Engineer: The target is a Roadblock/LAMTOR2 domain-containing protein from Nitrosopumilales, possibly just one domain of it: MKTISLEQSLGISNMCQDILSINPEIHFSCYINRNGRIVESKLCDDGLITDLTSQELEMRYIQCKLQSSMNKEFEDKIGRLDYTLICREYTLEFIFPFYEGVIFVVANKNILLSDTCKKISELLNLFGFDSEVSSFR

The starting nanobody, numbered sequentially along its chain, is: QVKLQESGGGLVQPGGSLRLSCASSVPIRSFSLMGWYRQAPGKQRELVAGILITGSAFYADSVKGRFTISRDDAKNTVFLQMNSLTTEDTAVYYCNARKYPNLILYDYWGQGTQVTVSS

Backbone model:
């Protein structure tokens, strides 16, 4: 497990806030680490009310990390995973690979999907690209 | 030392337009994200508009369709074109620039420029 410094945690927290700023229909963003544990999160002011308990939410975060890991299989043959989209009855969920974990984003369904995903991916590439890939460039 | 200098503020009547400029002492391609924030008296500072190094822009709901953010990398300047101004837009406008080397936030702010919309 990669150790995250306090300064890095604050940076991820601000990045999660920047994700909320991309589109007003985004109401939750967080970083889930390699062990499936939430590290930093931002929720819009209106809040998202969920019927999930704290333990069920922890299981959901683990599932997000595992699903991303499973979907990254065979990237050398079928291409890099950009994100996983889960379309629920009332919400959209996005899982973006990010460092050794994932960025998990929840939004209302009334968004322009391609535009929103493009902006989130661009933001994440700018922040994560330098840190993880610097040794290869 | 990174320095951001705003200009273009002033007094304007409702329905009028202003163009704010934010000049950077360093190339603006060194920042992942630049933007404009504003703070009205007695209120918290709020995001107005942001622009990624890629040129993709996003806006607060209250200004969408009226304001346009843009960047000129050759001039190391970010602009905010403000149209159809209302008294609700009266605030000090701040330029912000951010970069996240190794996931650590480096956050830079200008000193602000006053925009007053008054009949």
């Amino acid at each position: 497990m990669k150790t995250i410094s306090l300064e890095q945690s604050l940076g991820i927290s601000n990045m999660c806030q920047d994700i909320l700023s991309i589109n007003p229909e985004i109401h939750f963003s967080c970083y889930i680490n390699r062990n499936g544990r939430i590290v930093e999160s931002k929720l819009c002011d209106d809040g998202l009310i969920t019927d999930l308990t704290s333990q069920e939410l922890e299981m959901r975060y683990i599932q997000c990390k595992l699903q991303s890991s499973m979907n990254k299989e065979f990237e050398d043959k079928i291409g890099r995973l950009d994100y996983t989209l889960i379309c629920r009855e009332y919400t959209l969920e996005f899982i973006f690979p990010f460092y050794e974990g994932v960025i998990f984003v929840v939004a209302n369904k009334n968004i322009l999907l391609s535009d929103t995903c493009k902006k989130i991916s661009e933001l994440l590439n700018l922040f994560g690209f330098d840190s993880e890939v610097s040794s290869f460039r | 030392q990174v320095k951001l200098q705003e200009s273009g503020g002033g007094l304007v009547q409702p329905g009028g337009s202003l163009r704010l400029s934010c000049a950077s002492s360093v190339p603006i391609r060194s920042f992942s994200l630049m933007g404009w924030y504003r703070q009205a008296p007695g209120k918290q500072r709020e995001l107005v508009a942001g622009i990624l190094i890629t040129g993709s822009a996003f806006y607060a709901d209250s200004v969408k369709g009226r304001f346009t953010i843009s960047r000129d990398d050759a001039k190391n300047t970010v602009f905010l074109q403000m149209n159809s101004l209302t008294t609700e837009d009266t605030a000090v406008y701040y330029c912000n620039a951010r970069k996240y080397p190794n996931l650590i936030l480096y956050d830079y702010w200008g000193q602000g420029t006053q925009v007053t919309v008054s009949s």

Analyst: The structures and effects discussed here are computed predictions, plausible but not verified by measurement.

Engineer: What does the mutation I53R in the binder's CDR2 do?

Analyst: The predicted effect is strongly negative. Ile53 rests against the target's Leu126, whereas the arginine candidate has no reliable pose. Replacing a compact hydrophobic side chain with a long, charged one may cost that packing in this sequence. The starting design remains the parent sequence.

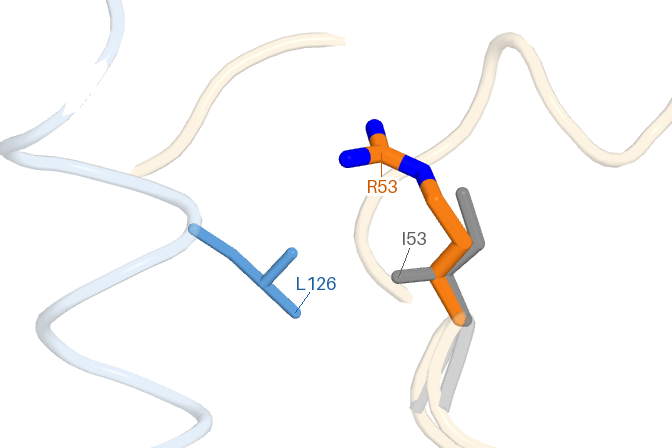
I53R overlaid on the parent pose near target Leu126, with the old side chain gray, the new one orange and target residues blue. These views use one predicted model apiece and draw its polar contacts as dashes; a bond that most other predictions lack is treated as absent in the text.

Engineer: What about S32T/A57T, in CDR1 and CDR2?

Analyst: The modelled interface improves, and this candidate becomes the parent sequence. Ser32 lies against the target's Leu126 and Phe127, while Thr32 meets Leu126 and Phe129. Binder position 57 keeps its backbone hydrogen bond to target Lys119. Threonine's extra methyl may suit the hydrophobic patch by position 32, but either mutation could be responsible.

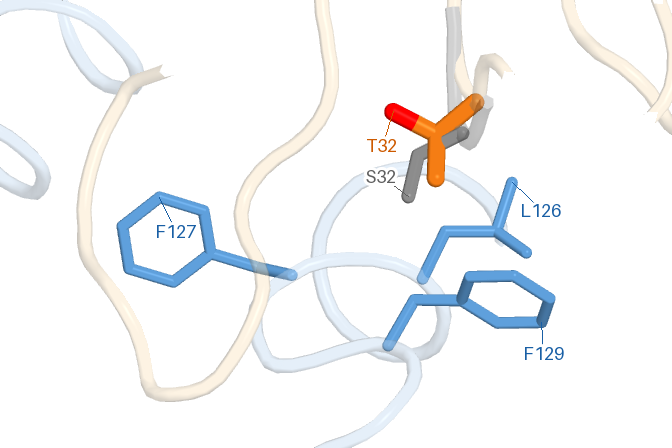
S32T beside target Leu126, Phe127 and Phe129.

Engineer: How does S56Q/R98A fare?

Analyst: It is predicted to bind much worse, and cannot be placed with confidence. In the parent sequence, CDR2's Ser56 hydrogen-bonds to target Lys118 and Glu122, and CDR3's Arg98 forms a salt bridge with target Asp18. Alanine cannot make that bridge, and glutamine may be too long to replace serine, so both are suspects.

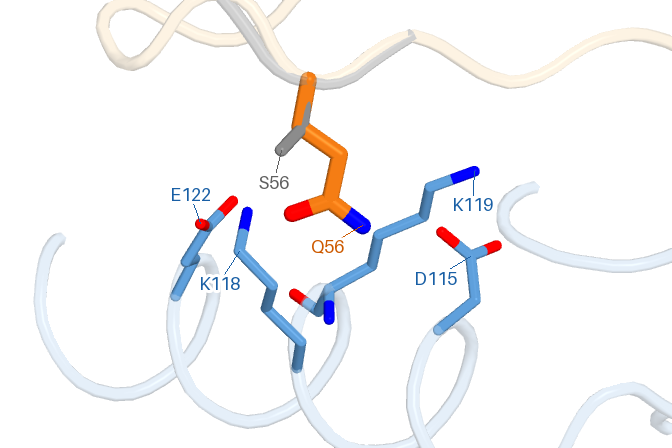
S56Q overlaid on the parent pose among target Asp115, Lys118, Lys119 and Glu122.

Engineer: Suppose we combine S30N in CDR1 with I53R.

Analyst: The predicted effect is positive, and both mutations carry forward. Binder position 30 has no stable target contact before or after. Arg53 keeps the packing on Leu126, adds Phe129 and forms a salt bridge with the target's Asp130. The binder's Thr32 gains a hydrogen bond to Asp130 and contact with Phe127, and its Leu52 reaches Leu123, although its Leu103 leaves Phe127.

Engineer: Why would I53R behave differently here?

Analyst: Its background now includes Asn30, Thr32 and Thr57. Any of them might help arginine lay its aliphatic stem on the hydrophobic patch and its charged tip by Asp130, but these candidates don't reveal which.

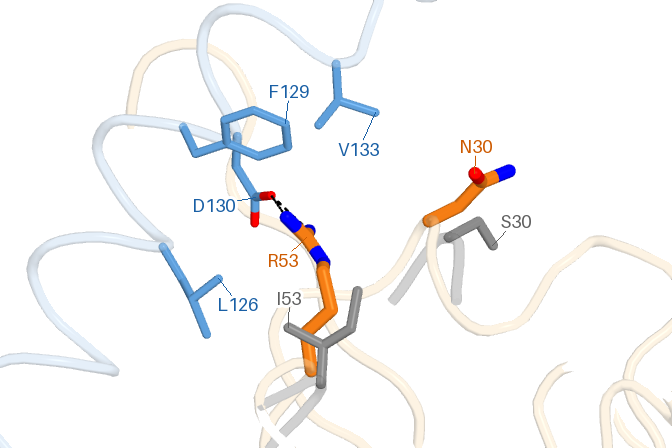
I53R and S30N, with target Leu126, Phe129, Asp130 and Val133.

Engineer: And R29F/S56Y, in CDR1 and CDR2?

Analyst: The modelled interface deteriorates sharply. Neither Arg29 nor Phe29 holds a contact with the target. Tyr56 lies against target Lys118, Lys119 and Glu122, but lacks serine's hydrogen bonds to Lys118 and Glu122. This charged patch probably prefers a small hydroxyl side chain, though R29F could contribute indirectly.

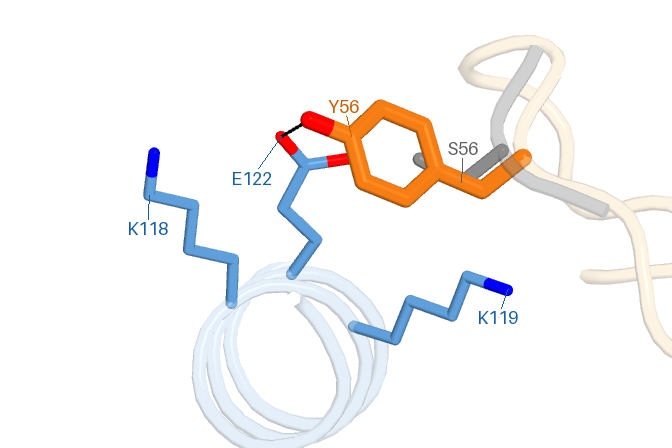
S56Y beside target Lys118, Lys119 and Glu122.

Engineer: What happens with N30R/L52Y?

Analyst: That candidate is predicted to bind far worse, with no dependable pose. The binder's Asn30 has no lasting contact to lose, while CDR2's Leu52 sits against target Leu123. Tyrosine may be too bulky for this leucine-to-leucine fit, although an effect of Arg30 cannot be excluded.

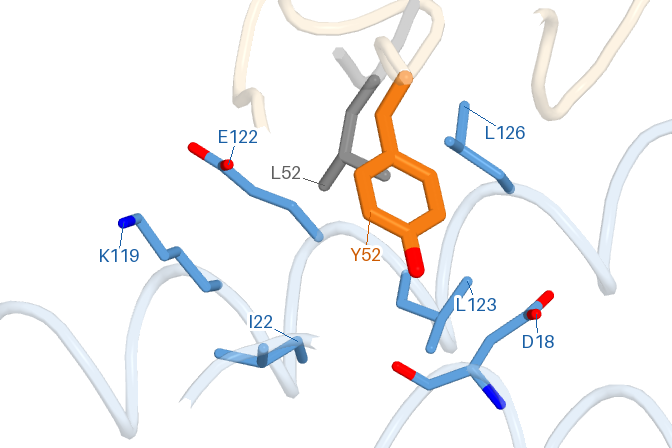
L52Y among target Asp18, Ile22, Lys119, Glu122, Leu123 and Leu126.

Engineer: What do the predictions say about T32Y/Y100F?

Analyst: The effect is strongly negative, and the binding pose becomes uncertain. CDR3's Tyr100 packs against target Gly11, Asn14, Met15 and Phe127 and hydrogen-bonds to Asp18. Phenylalanine keeps the ring but lacks the hydroxyl for that bond. Meanwhile, a large ring at binder position 32 may not fit where threonine meets Leu126, Phe127 and Asp130. Either change could explain the result.

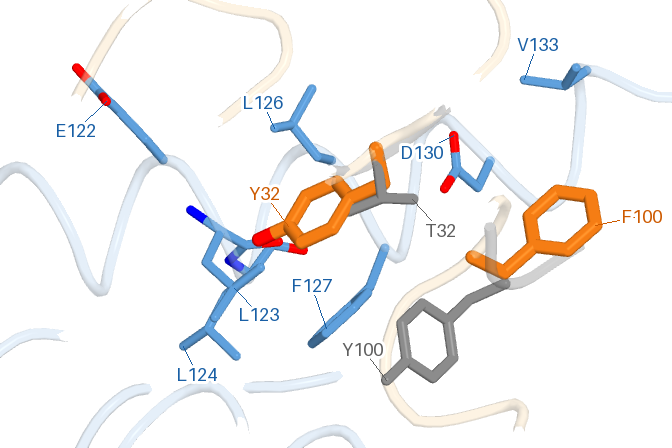
Y100F and T32Y overlaid on the parent pose, with target Glu122, Leu123, Leu124, Leu126, Phe127, Asp130 and Val133.

Engineer: Take L52G/Y100R next.

Analyst: The modelled interface deteriorates severely, leaving no trustworthy pose. Glycine removes the side chain that meets target Leu123, and arginine puts a flexible, charged group where Tyr100's ring meets Met15 and Phe127. Both plausibly sacrifice hydrophobic packing, but their effects aren't separated.

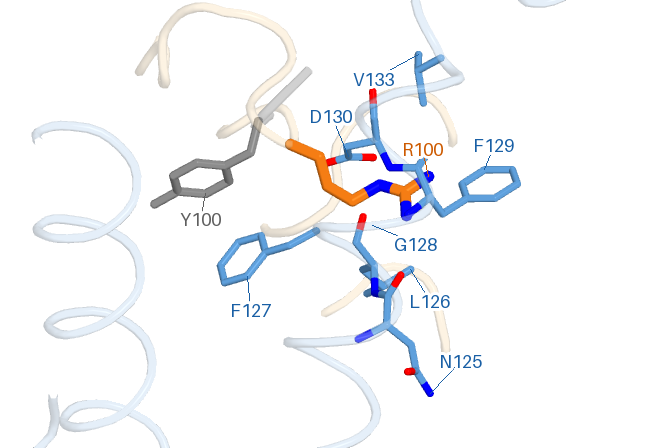
Y100R overlaid on the parent pose, with target Asn125, Leu126, Phe127, Gly128, Phe129, Asp130 and Val133.

Engineer: How about N30S/T32D, both in CDR1?

Analyst: This candidate is predicted to bind worse. Ser30, like Asn30, forms no stable contact. Asp32 still touches target Leu126 but loses Phe127 and the hydrogen bond to Asp130. The binder's Arg53 also loses its salt bridge, and its Thr54 leaves Leu126. Repulsion between Asp32 and the target's Asp130 is a reasonable explanation, though removing Asn30 may matter too.

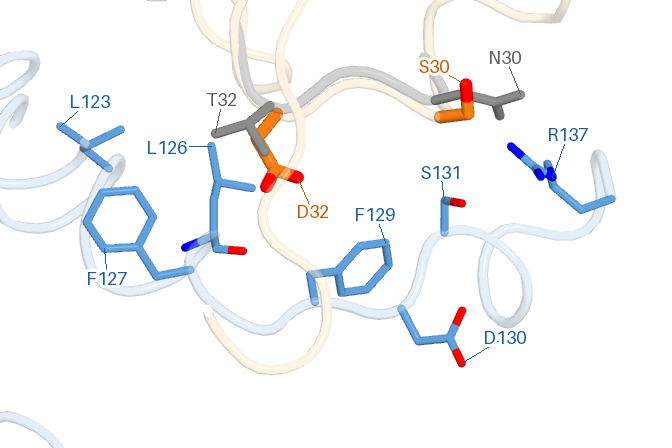
T32D and N30S, with target Leu123, Leu126, Phe127, Phe129, Asp130, Ser131 and Arg137.

Engineer: What is the effect of L33F/P101G?

Analyst: The predicted effect is heavily negative, and no convincing pose emerges. CDR1's Leu33 rests on target Asp18, which also partners the binder's Arg98 and Tyr100, so phenylalanine might crowd that cluster. Pro101 only grazes target Asp130 and Ser131, but glycine could make CDR3 too flexible.

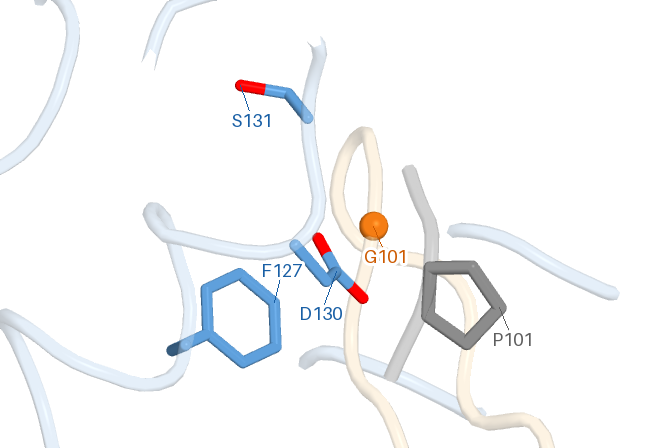
P101G near target Phe127, Asp130 and Ser131.

Engineer: And P101K on its own?

Analyst: The modelled interface improves, so Lys101 joins the parent sequence. Like proline, it only brushes target Asp130 and Ser131. Elsewhere, the binder's Tyr100 gains a hydrogen bond to the backbone of Asn14, and its Arg98 now packs against Asp18. On the other hand, its Thr32 leaves Phe127, its Leu103 leaves target Phe98, and its framework Asp61 approaches the like-charged Glu25. Lysine may help by letting the loop resettle or by bringing positive charge near Asp130, but no direct bond accounts for the gain.

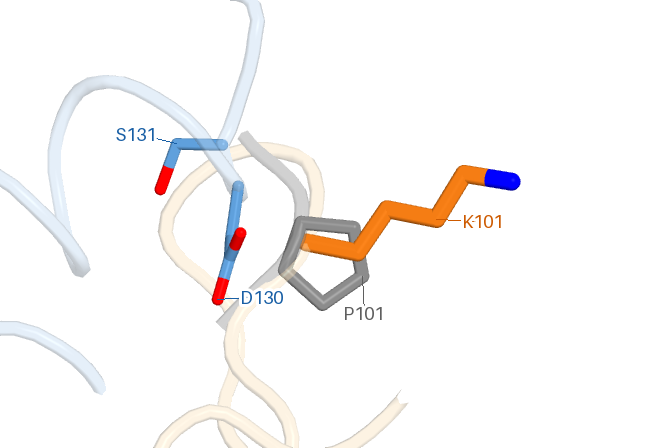
P101K beside target Asp130 and Ser131.

Engineer: What does I104L do in CDR3?

Analyst: It is predicted to bind much worse. Both isomers pack against target Glu7 and Gln8. However, the binder loses Thr32's hydrogen bond to Asp130, Tyr100's contact with Gly11 and Asn102's backbone hydrogen bond to Ser131, while its Leu103 regains Phe98. Isoleucine's branching next to the backbone may hold the loop in shape; the local contacts alone don't explain so large a drop.

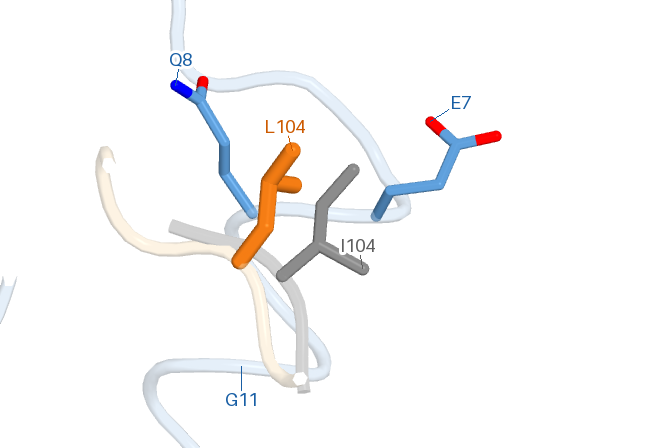
I104L beside target Glu7, Gln8 and Gly11.

Engineer: How does R53K/K101R compare with the parent sequence?

Analyst: The predicted effect is negative. Lys53 keeps target Leu126 but lacks the salt bridge to Asp130, and Arg101 only skims Asp130. The binder's Leu52 also leaves Leu123, and its Asn102 and Leu103 lose their backbone hydrogen bonds to Ser131. The net charge is unchanged, so reach and geometry probably matter, at one position or both.

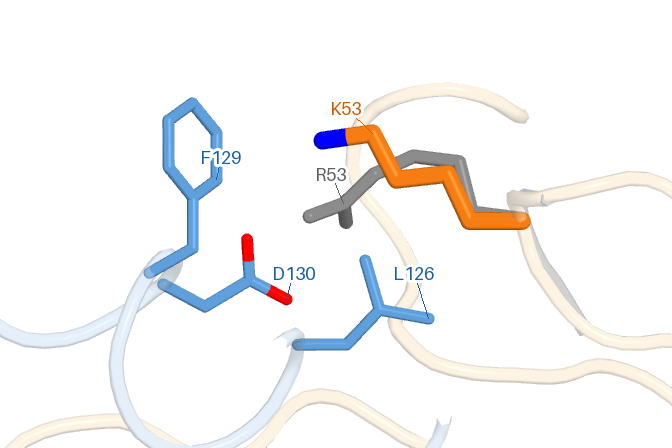
R53K near target Leu126, Phe129 and Asp130.

Engineer: What if we make K101E?

Analyst: The modelled interface deteriorates. Glu101 loses even lysine's light contact with target Asp130 and Ser131, and the binder's Thr32 and Arg53 both lose their bonds to Asp130. Its Leu52 gains packing on Lys119, its Leu103 gains Ile12 and Phe98, and its Asp61 moves away from Glu25, but these don't compensate. A negative charge near Asp130 probably disturbs that residue's partners.

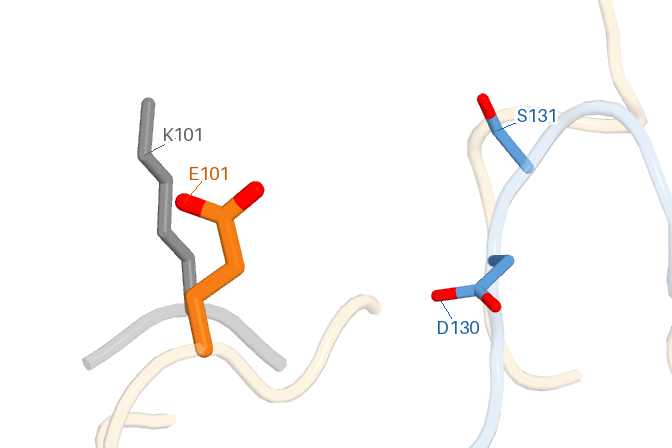
K101E near target Asp130 and Ser131.

Engineer: And R53Y/L103E?

Analyst: It is predicted to bind far worse, without a credible pose. Tyrosine cannot reproduce Arg53's salt bridge to target Asp130. CDR3's Leu103 nestles among target Gln8, Tyr99, Phe127, Val133 and Phe136, a mostly hydrophobic site where a charged glutamate would likely be costly. Neither mutation can be blamed alone.

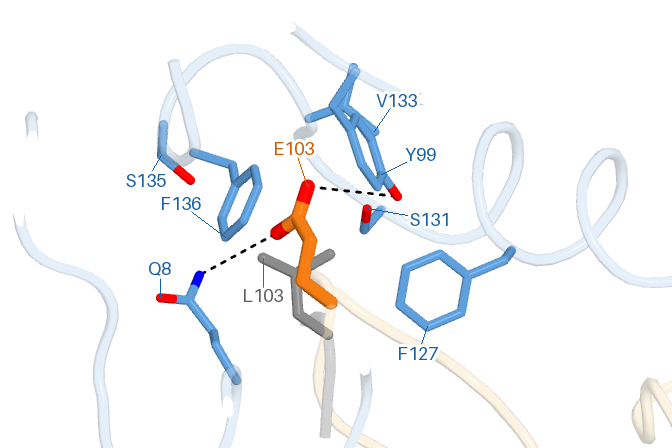
L103E among target Gln8, Tyr99, Phe127, Ser131, Val133, Ser135 and Phe136.

Engineer: Which design comes out best overall?

Analyst: The one carrying S30N/S32T/I53R/A57T/P101K, which has a confidently modelled interface and is predicted to bind far better than the start: QVKLQESGGGLVQPGGSLRLSCASSVPIRNFTLMGWYRQAPGKQRELVAGILRTGSTFYADSVKGRFTISRDDAKNTVFLQMNSLTTEDTAVYYCNARKYKNLILYDYWGQGTQVTVSS

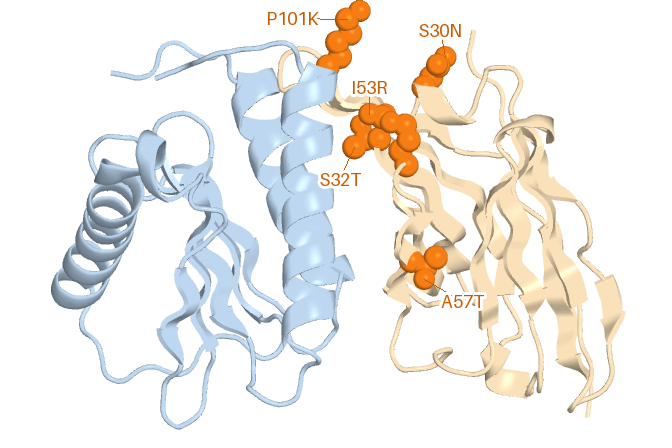
The final complex, with the target pale blue, the binder pale orange and side chains that differ from the start as orange spheres.

Engineer: So what does this target want from a binder?

Analyst: The predictions favor hydrophobic packing bordered by well-placed polar groups. Around target Leu126 and Asp130, that means a small hydroxyl-bearing Thr32 and a long, positive Arg53, with Lys101 nearby; the arginine is favored only in the background containing Asn30, Thr32 and Thr57. Target Asp18 is served by the binder's charged Arg98, aromatic, hydrogen-bonding Tyr100 and aliphatic Leu33. The binder's Leu52 and Leu103 supply hydrophobic side chains for target Leu123 and the site around Phe127, while its small, polar Thr54 and Ser56 hydrogen-bond to Glu122, the serine also to Lys118.

The predictions disfavor acidic residues near target Asp130, and even leucine in place of the binder's Ile104. Less certainly, because those mutations come in pairs, they argue against bulky rings at binder positions 32, 33, 52 and 56, glycine at 52 or 101, charge at 103, and replacing Arg53, Arg98 or Tyr100.